# How a helical minibinder meets a CopG-type ribbon-helix-helix protein

## The surface being covered

The binder lies across the C-terminal half of its target, a ribbon-helix-helix protein CopG domain-containing protein. The covered surface combines a greasy, aromatic-rich helical face, a cluster of basic side chains, an exposed loop with a tryptophan in it, and a final helix lined with valines. Many CopG-type proteins are small DNA-binding repressors. The binder is a 94-residue helical minibinder. Every structure and every verdict below comes from computation, and no one has measured whether any of these designs binds.

Target sequence: MTEVAVSTRISRDTKALVEDLMREERIDRSAALRKLLHLGVDEYRRRKALDALAAGRVSFGEAAEIAGLTLWEFRELVKDRKVRWVAGGVVEDVKRGLGGR

Starting binder sequence: MSLIEELRRLLEELKREVRRGRRGREIREIVRELFAALRELMRGAPPANLLEMMDQMYDEFEEAVKNGNEEKEEEKAIEIMAFAEELLEALEDA

The two are predicted to dock like this:
Amino acid sequence: MTEVAVSTRISRDTKALVEDLMREERIDRSAALRKLLHLGVDEYRRRKALDALAAGRVSFGEAAEIAGLTLWEFRELVKDRKVRWVAGGVVEDVKRGLGGR
Amino acid sequence: MSLIEELRRLLEELKREVRRGRRGREIREIVRELFAALRELMRGAPPANLLEMMDQMYDEFEEAVKNGNEEKEEEKAIEIMAFAEELLEALEDA
């Protein structure tokens, strides 16, 4: 058994959203909470990976591992989120070189 | 054909072949041509850390080819492709 029980308190607004999800997808409360937690964990990993990539702290491949995505999926994420990971100063230097041709 | 147009064409070709799961000499030739075009683009004195990053990606790709590590080879090809795409897009936006 690899699952654990966790408990916490949530706001009434959050409870209402959980209940909306239960109704919309016809799932019980535990399933709705698990779904929302998995979505949050996925988003947290993706944000962490994109921040590290943009800051130059990790390679592209390392960032994909942090995000829990294949390299192809991570490439799509980077494009969708419009994350710049090649610094703007680089762009100006390249343009200067092209202009000298 | 301009260097930018050549980069765009090579990127689309590489994307197509990677999506198809193509392996071997054809992918390697596209990657090598793409890297040569990237090096030419950088001839105008880019920041040293960018050149180091580019050269390291390429060296790792060629090492994977030498070692017969097909998984690593594909990973590095995708990484080189993503870098070229980002650079091309940034140049078009600037």

In the starting model, binder helix 4 does most of the work. Its Ile78, Glu79, Met81 and Ala82 face target Phe60, Leu71, Trp72 and Arg75. Further along, Phe83 and Glu86 meet the target's Arg84–Val86 loop, and Ala90 and Leu91 reach its last helix. Binder helix 1 leans on target Trp72, while helix 2 and the loop after it approach target Asp93, Val94 and Leu98.

## Helix 4 over the aromatic patch and the tryptophan loop

The first design, I78F + E86N + A90L, is computed to be unfavorable against the start, which remains the current lead. In the start, binder Ile78 sits on target Leu71 and Ala90 on target Val91. Glu86 lies along target Arg84, Trp85 and Val86, forms a salt bridge with Arg84, and hydrogen-bonds to the backbone of Trp85. The model cannot place the changed side chains reliably, so the contacts offer no explanation and no single change can be blamed.

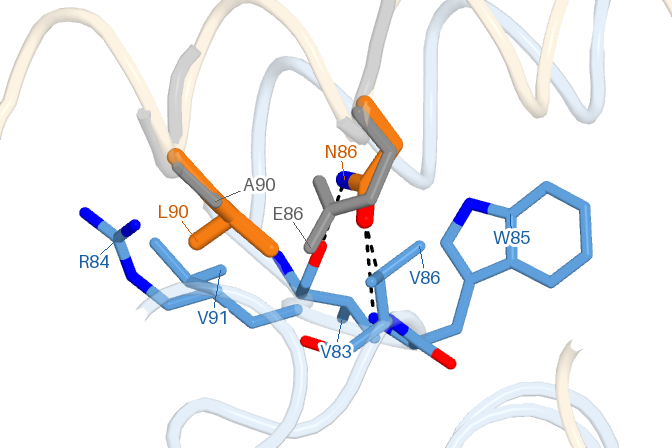
Close-up of E86N and A90L near target Val83, Arg84, Trp85, Val86 and Val91, with the old side chains gray, the new ones orange and the target's residues blue. Only one of the repeated predictions is pictured each time, with dashes for its possible hydrogen bonds; some don't hold up in repeat predictions, and the text doesn't count them.

Next comes I78F + E79D, and predicted binding is far stronger. Binder Ile78 touched only target Leu71; Phe78 spreads over Phe60, Leu71, Trp72 and Arg75. Glu79 had rested on target Phe60, whereas the Asp79 side chain hydrogen-bonds to the backbone of Gly61. Binder Ile4 also gains target Leu98, though Lys15 lets go of Trp72. A larger aromatic side chain probably suits this greasy patch, but the two changes arrive together and share the credit. Both are carried forward.

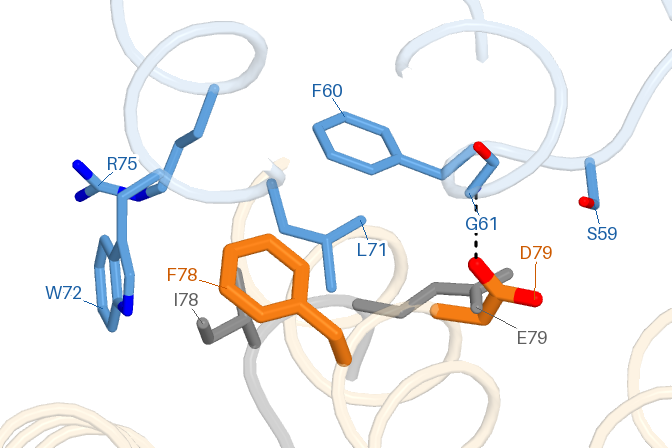
Close-up of I78F and E79D with target Ser59, Phe60, Gly61, Leu71, Trp72 and Arg75.

L41Y + E85Y + L87E is then tried on the new lead, and it is inferior by a wide margin, so it is dropped. In the lead, binder Leu41 covers target Val94 and Leu98, Glu85 forms salt bridges with Arg75 and Lys79, and Leu87 lies loosely beside Val86, Val90 and Val91. None of the replacements is positioned reliably. A likely problem is that Glu87 points a charge toward valines, although the other two changes may matter as much.

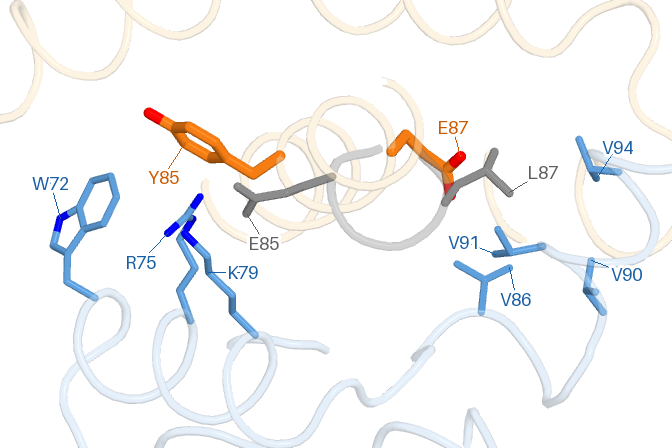
Close-up of E85Y and L87E with target Trp72, Arg75, Lys79, Val86, Val90, Val91 and Val94.

The design E40L + F83V is also predicted to impair binding severely, and the lead stands. Binder Glu40 reaches target Arg101 through its backbone rather than its side chain. Phe83 lies against target Trp85 and Val86. The new model is too uncertain to show what replaces these contacts. Valine is smaller and lacks an aromatic ring, which may leave Trp85 poorly covered, but the pair does not isolate that effect.

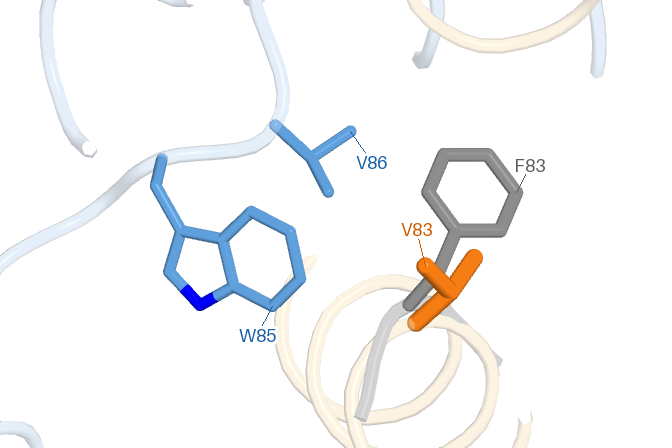
Close-up of F83V with target Trp85 and Val86.

## The Asp93 edge and the acids of helix 4

A45T + E89D is computed to be favorable, a plain gain, and both changes join the current lead. Binder Ala45 only skimmed target Asp93, while the larger Thr45 rests firmly against it. Asp89 keeps the salt bridge that Glu89 made with target Lys79, so the acid works there at either length. Nearby, binder Pro46 now meets Asp93 and Ala94 meets Lys95, while Glu85 gives up its salt bridge with Lys79. The fuller contact at position 45 may help, though E89D could contribute too.

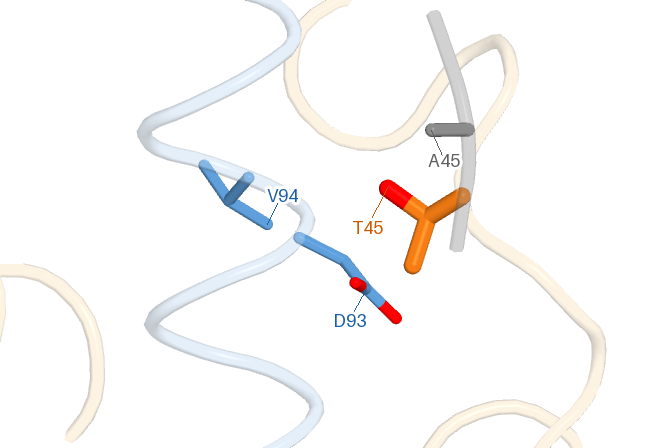
Close-up of A45T with target Asp93 and Val94.

With M42W + L50R + E85Q, the modelled interaction gets much weaker, and the lead is unchanged. Binder Met42 had covered target Val94, Leu50 had grazed Val86, and Glu85 had paired with Arg75 while lying along Lys79. The new side chains have no dependable placement. Neutral Gln85 cannot form a salt bridge with Arg75, which is one plausible cost among three changes.

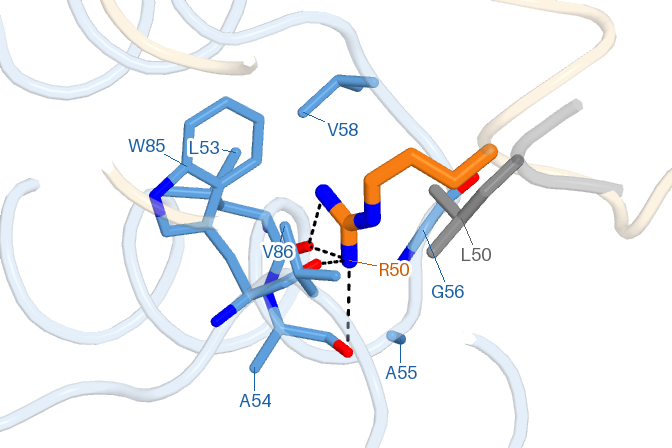
Close-up of L50R with target Leu53, Ala54, Ala55, Gly56, Val58, Trp85 and Val86.

T45V + F83W leaves the prediction about where it was, so the lead is kept. Binder Val45 stays on target Asp93 and adds Val94. Trp83 covers the same Trp85 and Val86 that Phe83 did. Exchanging one large aromatic for another probably preserves the character of this contact, in line with the level result.

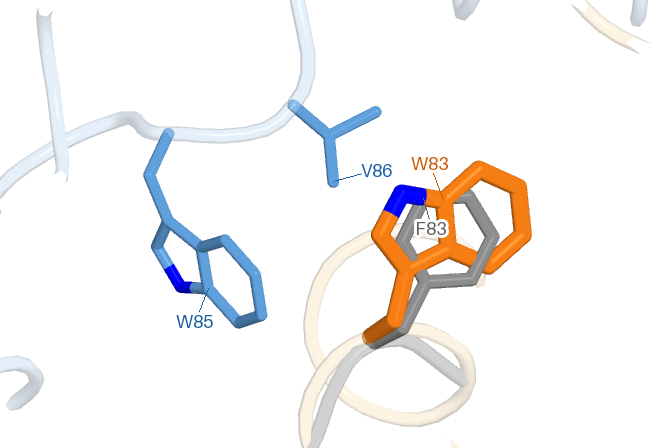
Close-up of F83W with target Trp85 and Val86.

K15I + E85Q is far inferior by the score and is not kept. Binder Lys15 sat near target Arg75, an awkward pairing of like charges, yet Ile15 merely brushes Trp72 and Arg75. Gln85 hydrogen-bonds to Arg75 where Glu85 had a salt bridge, and it no longer lies along Lys79. Asp89 also loses its salt bridge with Lys79. Weaker charge pairing with this basic cluster is a reasonable inference, though the two changes are not separated.

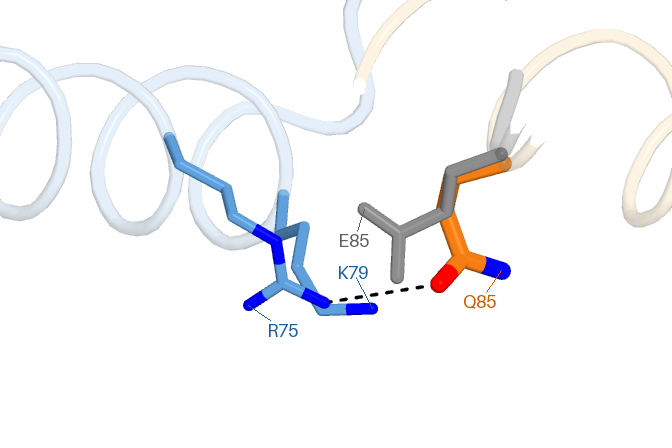
Close-up of E85Q with target Arg75 and Lys79.

## Helix 1, helix 2 and the Trp72–Arg75 face

K15E + E74F + M81F is predicted to improve binding plainly, and all three changes are carried forward. Binder Lys15 had faced target Arg75 with the same charge; Glu15 forms a salt bridge with it and also rests on Trp72. Glu74 had no lasting contact, whereas Phe74 covers Leu71. Met81 touched Trp72, and Phe81 reaches both Trp72 and Arg75. Binder Glu85 regains its salt bridge with Lys79, while Pro46 drops away from Asp93. Replacing repulsion with attraction at position 15 likely helps, but the aromatic changes may help as well.

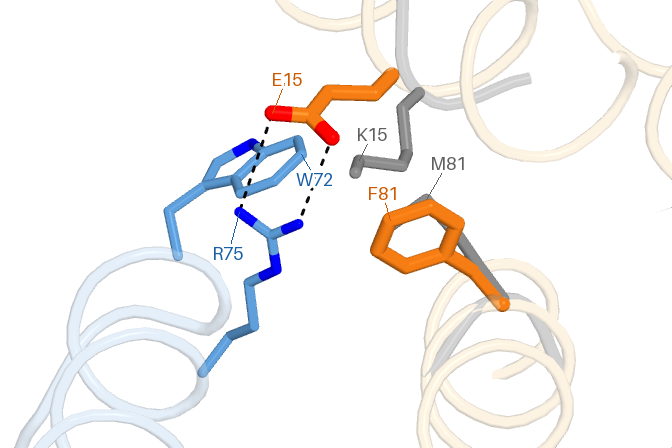
Close-up of K15E and M81F with target Trp72 and Arg75.

For L41I + F81I, predicted binding is weaker than the lead's, so neither change stays. Binder Leu41 had held target Val94 and Leu98, which Ile41 only skims. Phe81 had covered Trp72 and Arg75, and Ile81 finds no lasting partner. Glu15 also comes off Trp72. Ile81 is smaller than Phe81 and not aromatic, which could explain part of the loss.

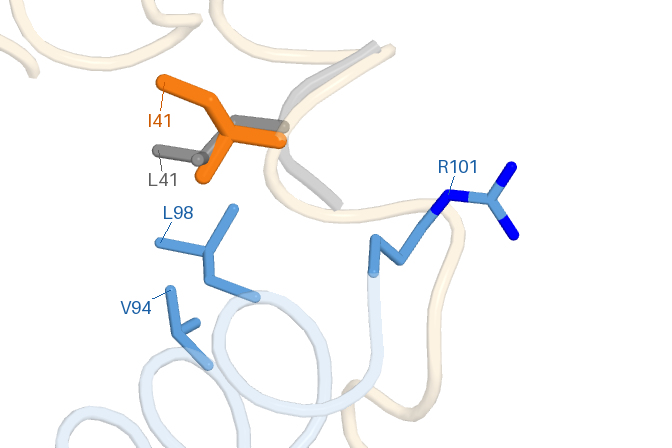
Close-up of L41I with target Val94, Leu98 and Arg101.

## The Arg84–Val86 loop and the helices beside it

P46V + M53Q + E86Q is computed to be neither better nor worse in any clear way, and the lead holds. Binder Val46 lies loosely near target Val90, Asp93 and Val94, where Pro46 had grazed only Asp93. Position 53 has no steady contact before or after. Gln86 gives up the salt bridge with Arg84, but its side chain hydrogen-bonds to the backbone of Val83, Trp85 and Val86. Those polar contacts may offset the lost charge pairing.

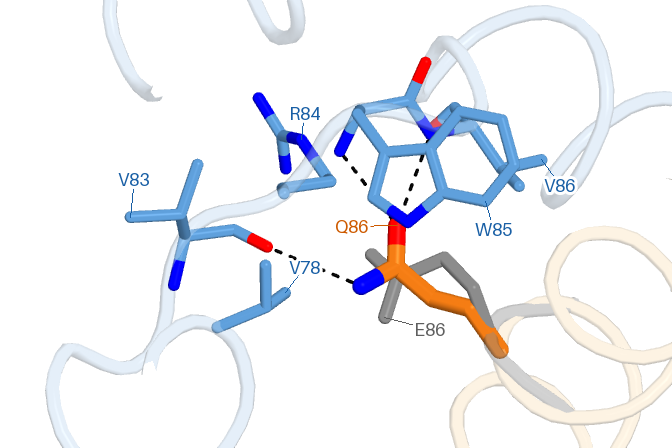
Close-up of E86Q with target Val78, Val83, Arg84, Trp85 and Val86.

V18L + E86Q likewise brings no clear change, and the lead is retained. Binder Leu18 rests on target Trp72 just as Val18 did. Gln86 again exchanges its salt bridge for hydrogen bonds to the backbone of Val83, Trp85 and Val86, and binder Asp93 loses its own salt bridge with Arg84. One greasy side chain for another at position 18 is a mild change, consistent with this outcome.

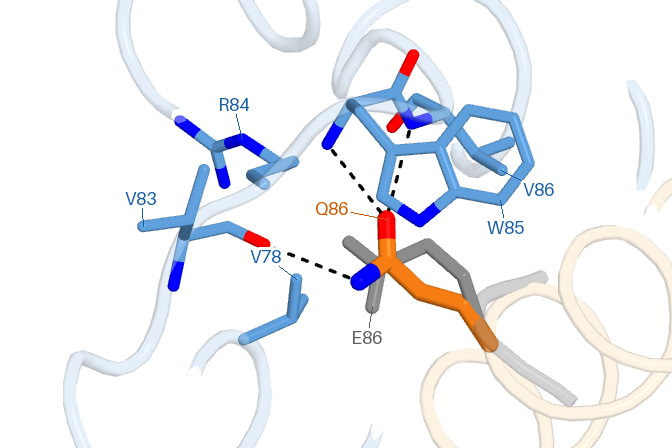
Close-up of E86Q, in the design that also carries V18L, with target Val78, Val83, Arg84, Trp85 and Val86.

L41F + K76R + E86D is computed to be unfavorable, and the lead is unchanged. Yet binder Phe41 still covers target Val94 and Leu98, and its backbone adds a hydrogen bond to Arg101. Arg76 skims Ser59 as Lys76 did. Asp86 keeps the salt bridge with Arg84 and hydrogen-bonds to the backbone of Trp85 and Val86. The only listed loss is binder Glu75 leaving Gly61, so the contacts do not really account for the decline.

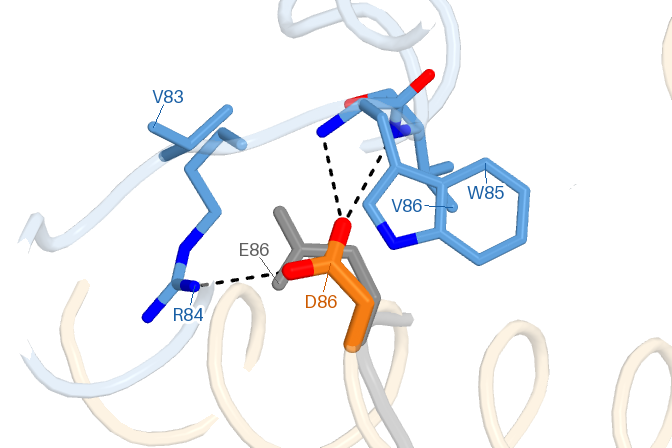
Close-up of E86D with target Val83, Arg84, Trp85 and Val86.

The design L50R + M53Q scores level with the lead and is not adopted. Binder Arg50 stays against target Val90, where Leu50 had been, and Gln53 grazes Gly56. Thr45 gains Val94 and Pro46 regains Asp93, but Phe81 loses Trp72. The long arginine can evidently still cover Val90 in the model, which may be why the swap costs little.

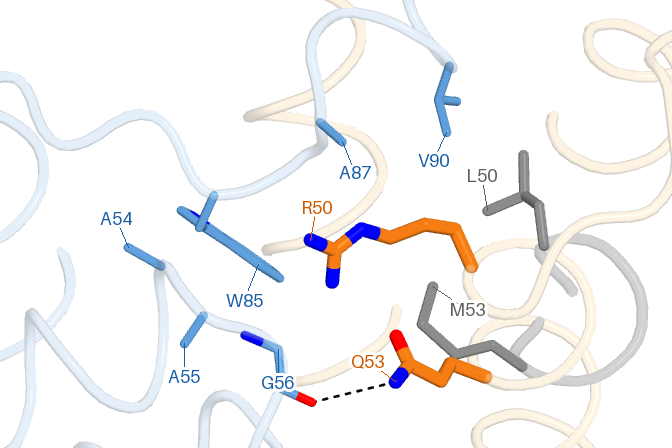
Close-up of L50R and M53Q with target Ala54, Ala55, Gly56, Trp85, Ala87 and Val90.

P46V + M53Q + F83Y is superior by the score, a plain improvement, and becomes the current lead. Binder Tyr83 keeps Phe83's place on target Trp85 and Val86. Val46 again sits loosely by Val90, Asp93 and Val94, and Gln53 touches nothing steadily. Leu87 gains Val91, and Ala90 gains Arg84. Tyrosine retains the aromatic ring while adding polarity, which may suit this exposed loop, but the design does not isolate it from the other two changes.

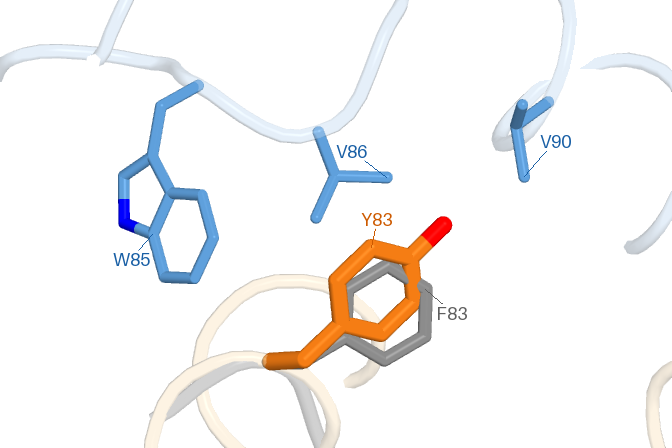
Close-up of F83Y with target Trp85, Val86 and Val90.

## The basic cluster and the valine helix

With E15R + L87Q, predicted binding is far weaker, and the lead stays. Binder Arg15 remains on target Trp72 but loses the salt bridge with Arg75. Leu87 had covered Val91 and Val94; Gln87 holds nothing steadily. The whole pose shifts, with Glu86 and Asp89 turning to Arg75 while Ile4 leaves Leu98 and Leu41 leaves Val94. Placing a positive charge near Arg75 is a likely penalty, though polar Gln87 may add to it.

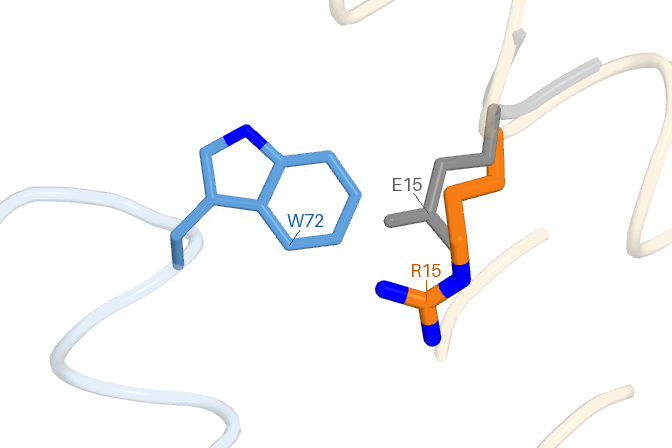
Close-up of E15R with target Trp72, the old binder laid onto the new pose.

L50R + E86Q is predicted to bind about as well as the lead, and so is not carried forward. Binder Arg50 moves from target Val90 to Gly89 and forms a salt bridge with Asp93. Gln86 once more trades its salt bridge with Arg84 for hydrogen bonds to the backbone of Val83, Trp85 and Val86. Met42 and Val46 now reach Val90, but Leu41 loses Leu98 and Leu91 loses Val91. These gains and losses may roughly cancel.

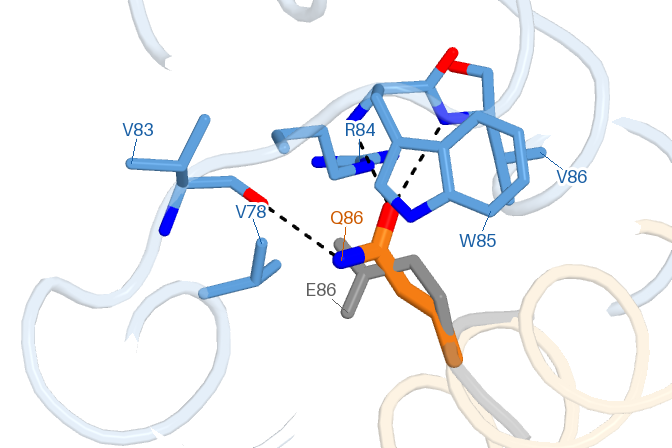
Close-up of E86Q, in the design that also carries L50R, with target Val78, Val83, Arg84, Trp85 and Val86.

The overall best is therefore the design that brought in P46V + M53Q + F83Y on top of the earlier gains. It differs from the start by K15E, A45T, P46V, M53Q, E74F, I78F, E79D, M81F, F83Y and E89D, and it is predicted to be far better.

Final binder sequence: MSLIEELRRLLEELEREVRRGRRGREIREIVRELFAALRELMRGTVPANLLEQMDQMYDEFEEAVKNGNEEKEFEKAFDIFAYAEELLDALEDA

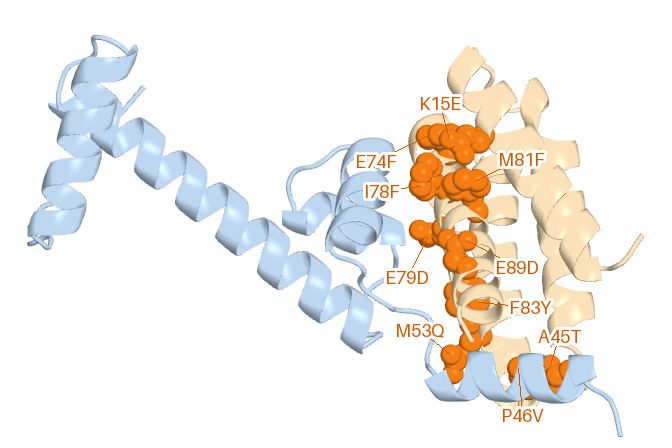
The whole final complex, target pale blue and binder pale orange, with the side chains that differ from the start shown as orange spheres.

## What this target wants from a binder

The predictions favor a helix 4 that presents aromatic side chains to the target's greasy face. Phe78 covers Phe60, Leu71, Trp72 and Arg75, with Phe74 and Phe81 beside it. At position 83, facing Trp85 and Val86, phenylalanine, tryptophan and tyrosine all appear in competitive designs, while valine appears in a very poor one.

Around Arg75 and Lys79, they favor acids: Glu15, Glu85 and Asp89. Every design that replaces Glu85 fares far worse, and so do those with isoleucine or arginine at position 15, always alongside other changes. A positive charge facing Arg75 is best avoided.

Against the valines of the last helix, Leu87 and Leu41 look worth keeping. Polar or charged replacements at 87 and all the alternatives tried at 41 occur only in weaker designs, again never alone.

Other positions seem more forgiving. Glu86 tolerates glutamine, which finds backbone partners in the Arg84–Val86 loop, though asparagine and aspartate appear in losing combinations. Position 18 accepts leucine, and position 50 accepts arginine in two of the three designs that carry it. Threonine at 45 and aspartate at 79 belong to improved designs, but their separate contributions remain unknown.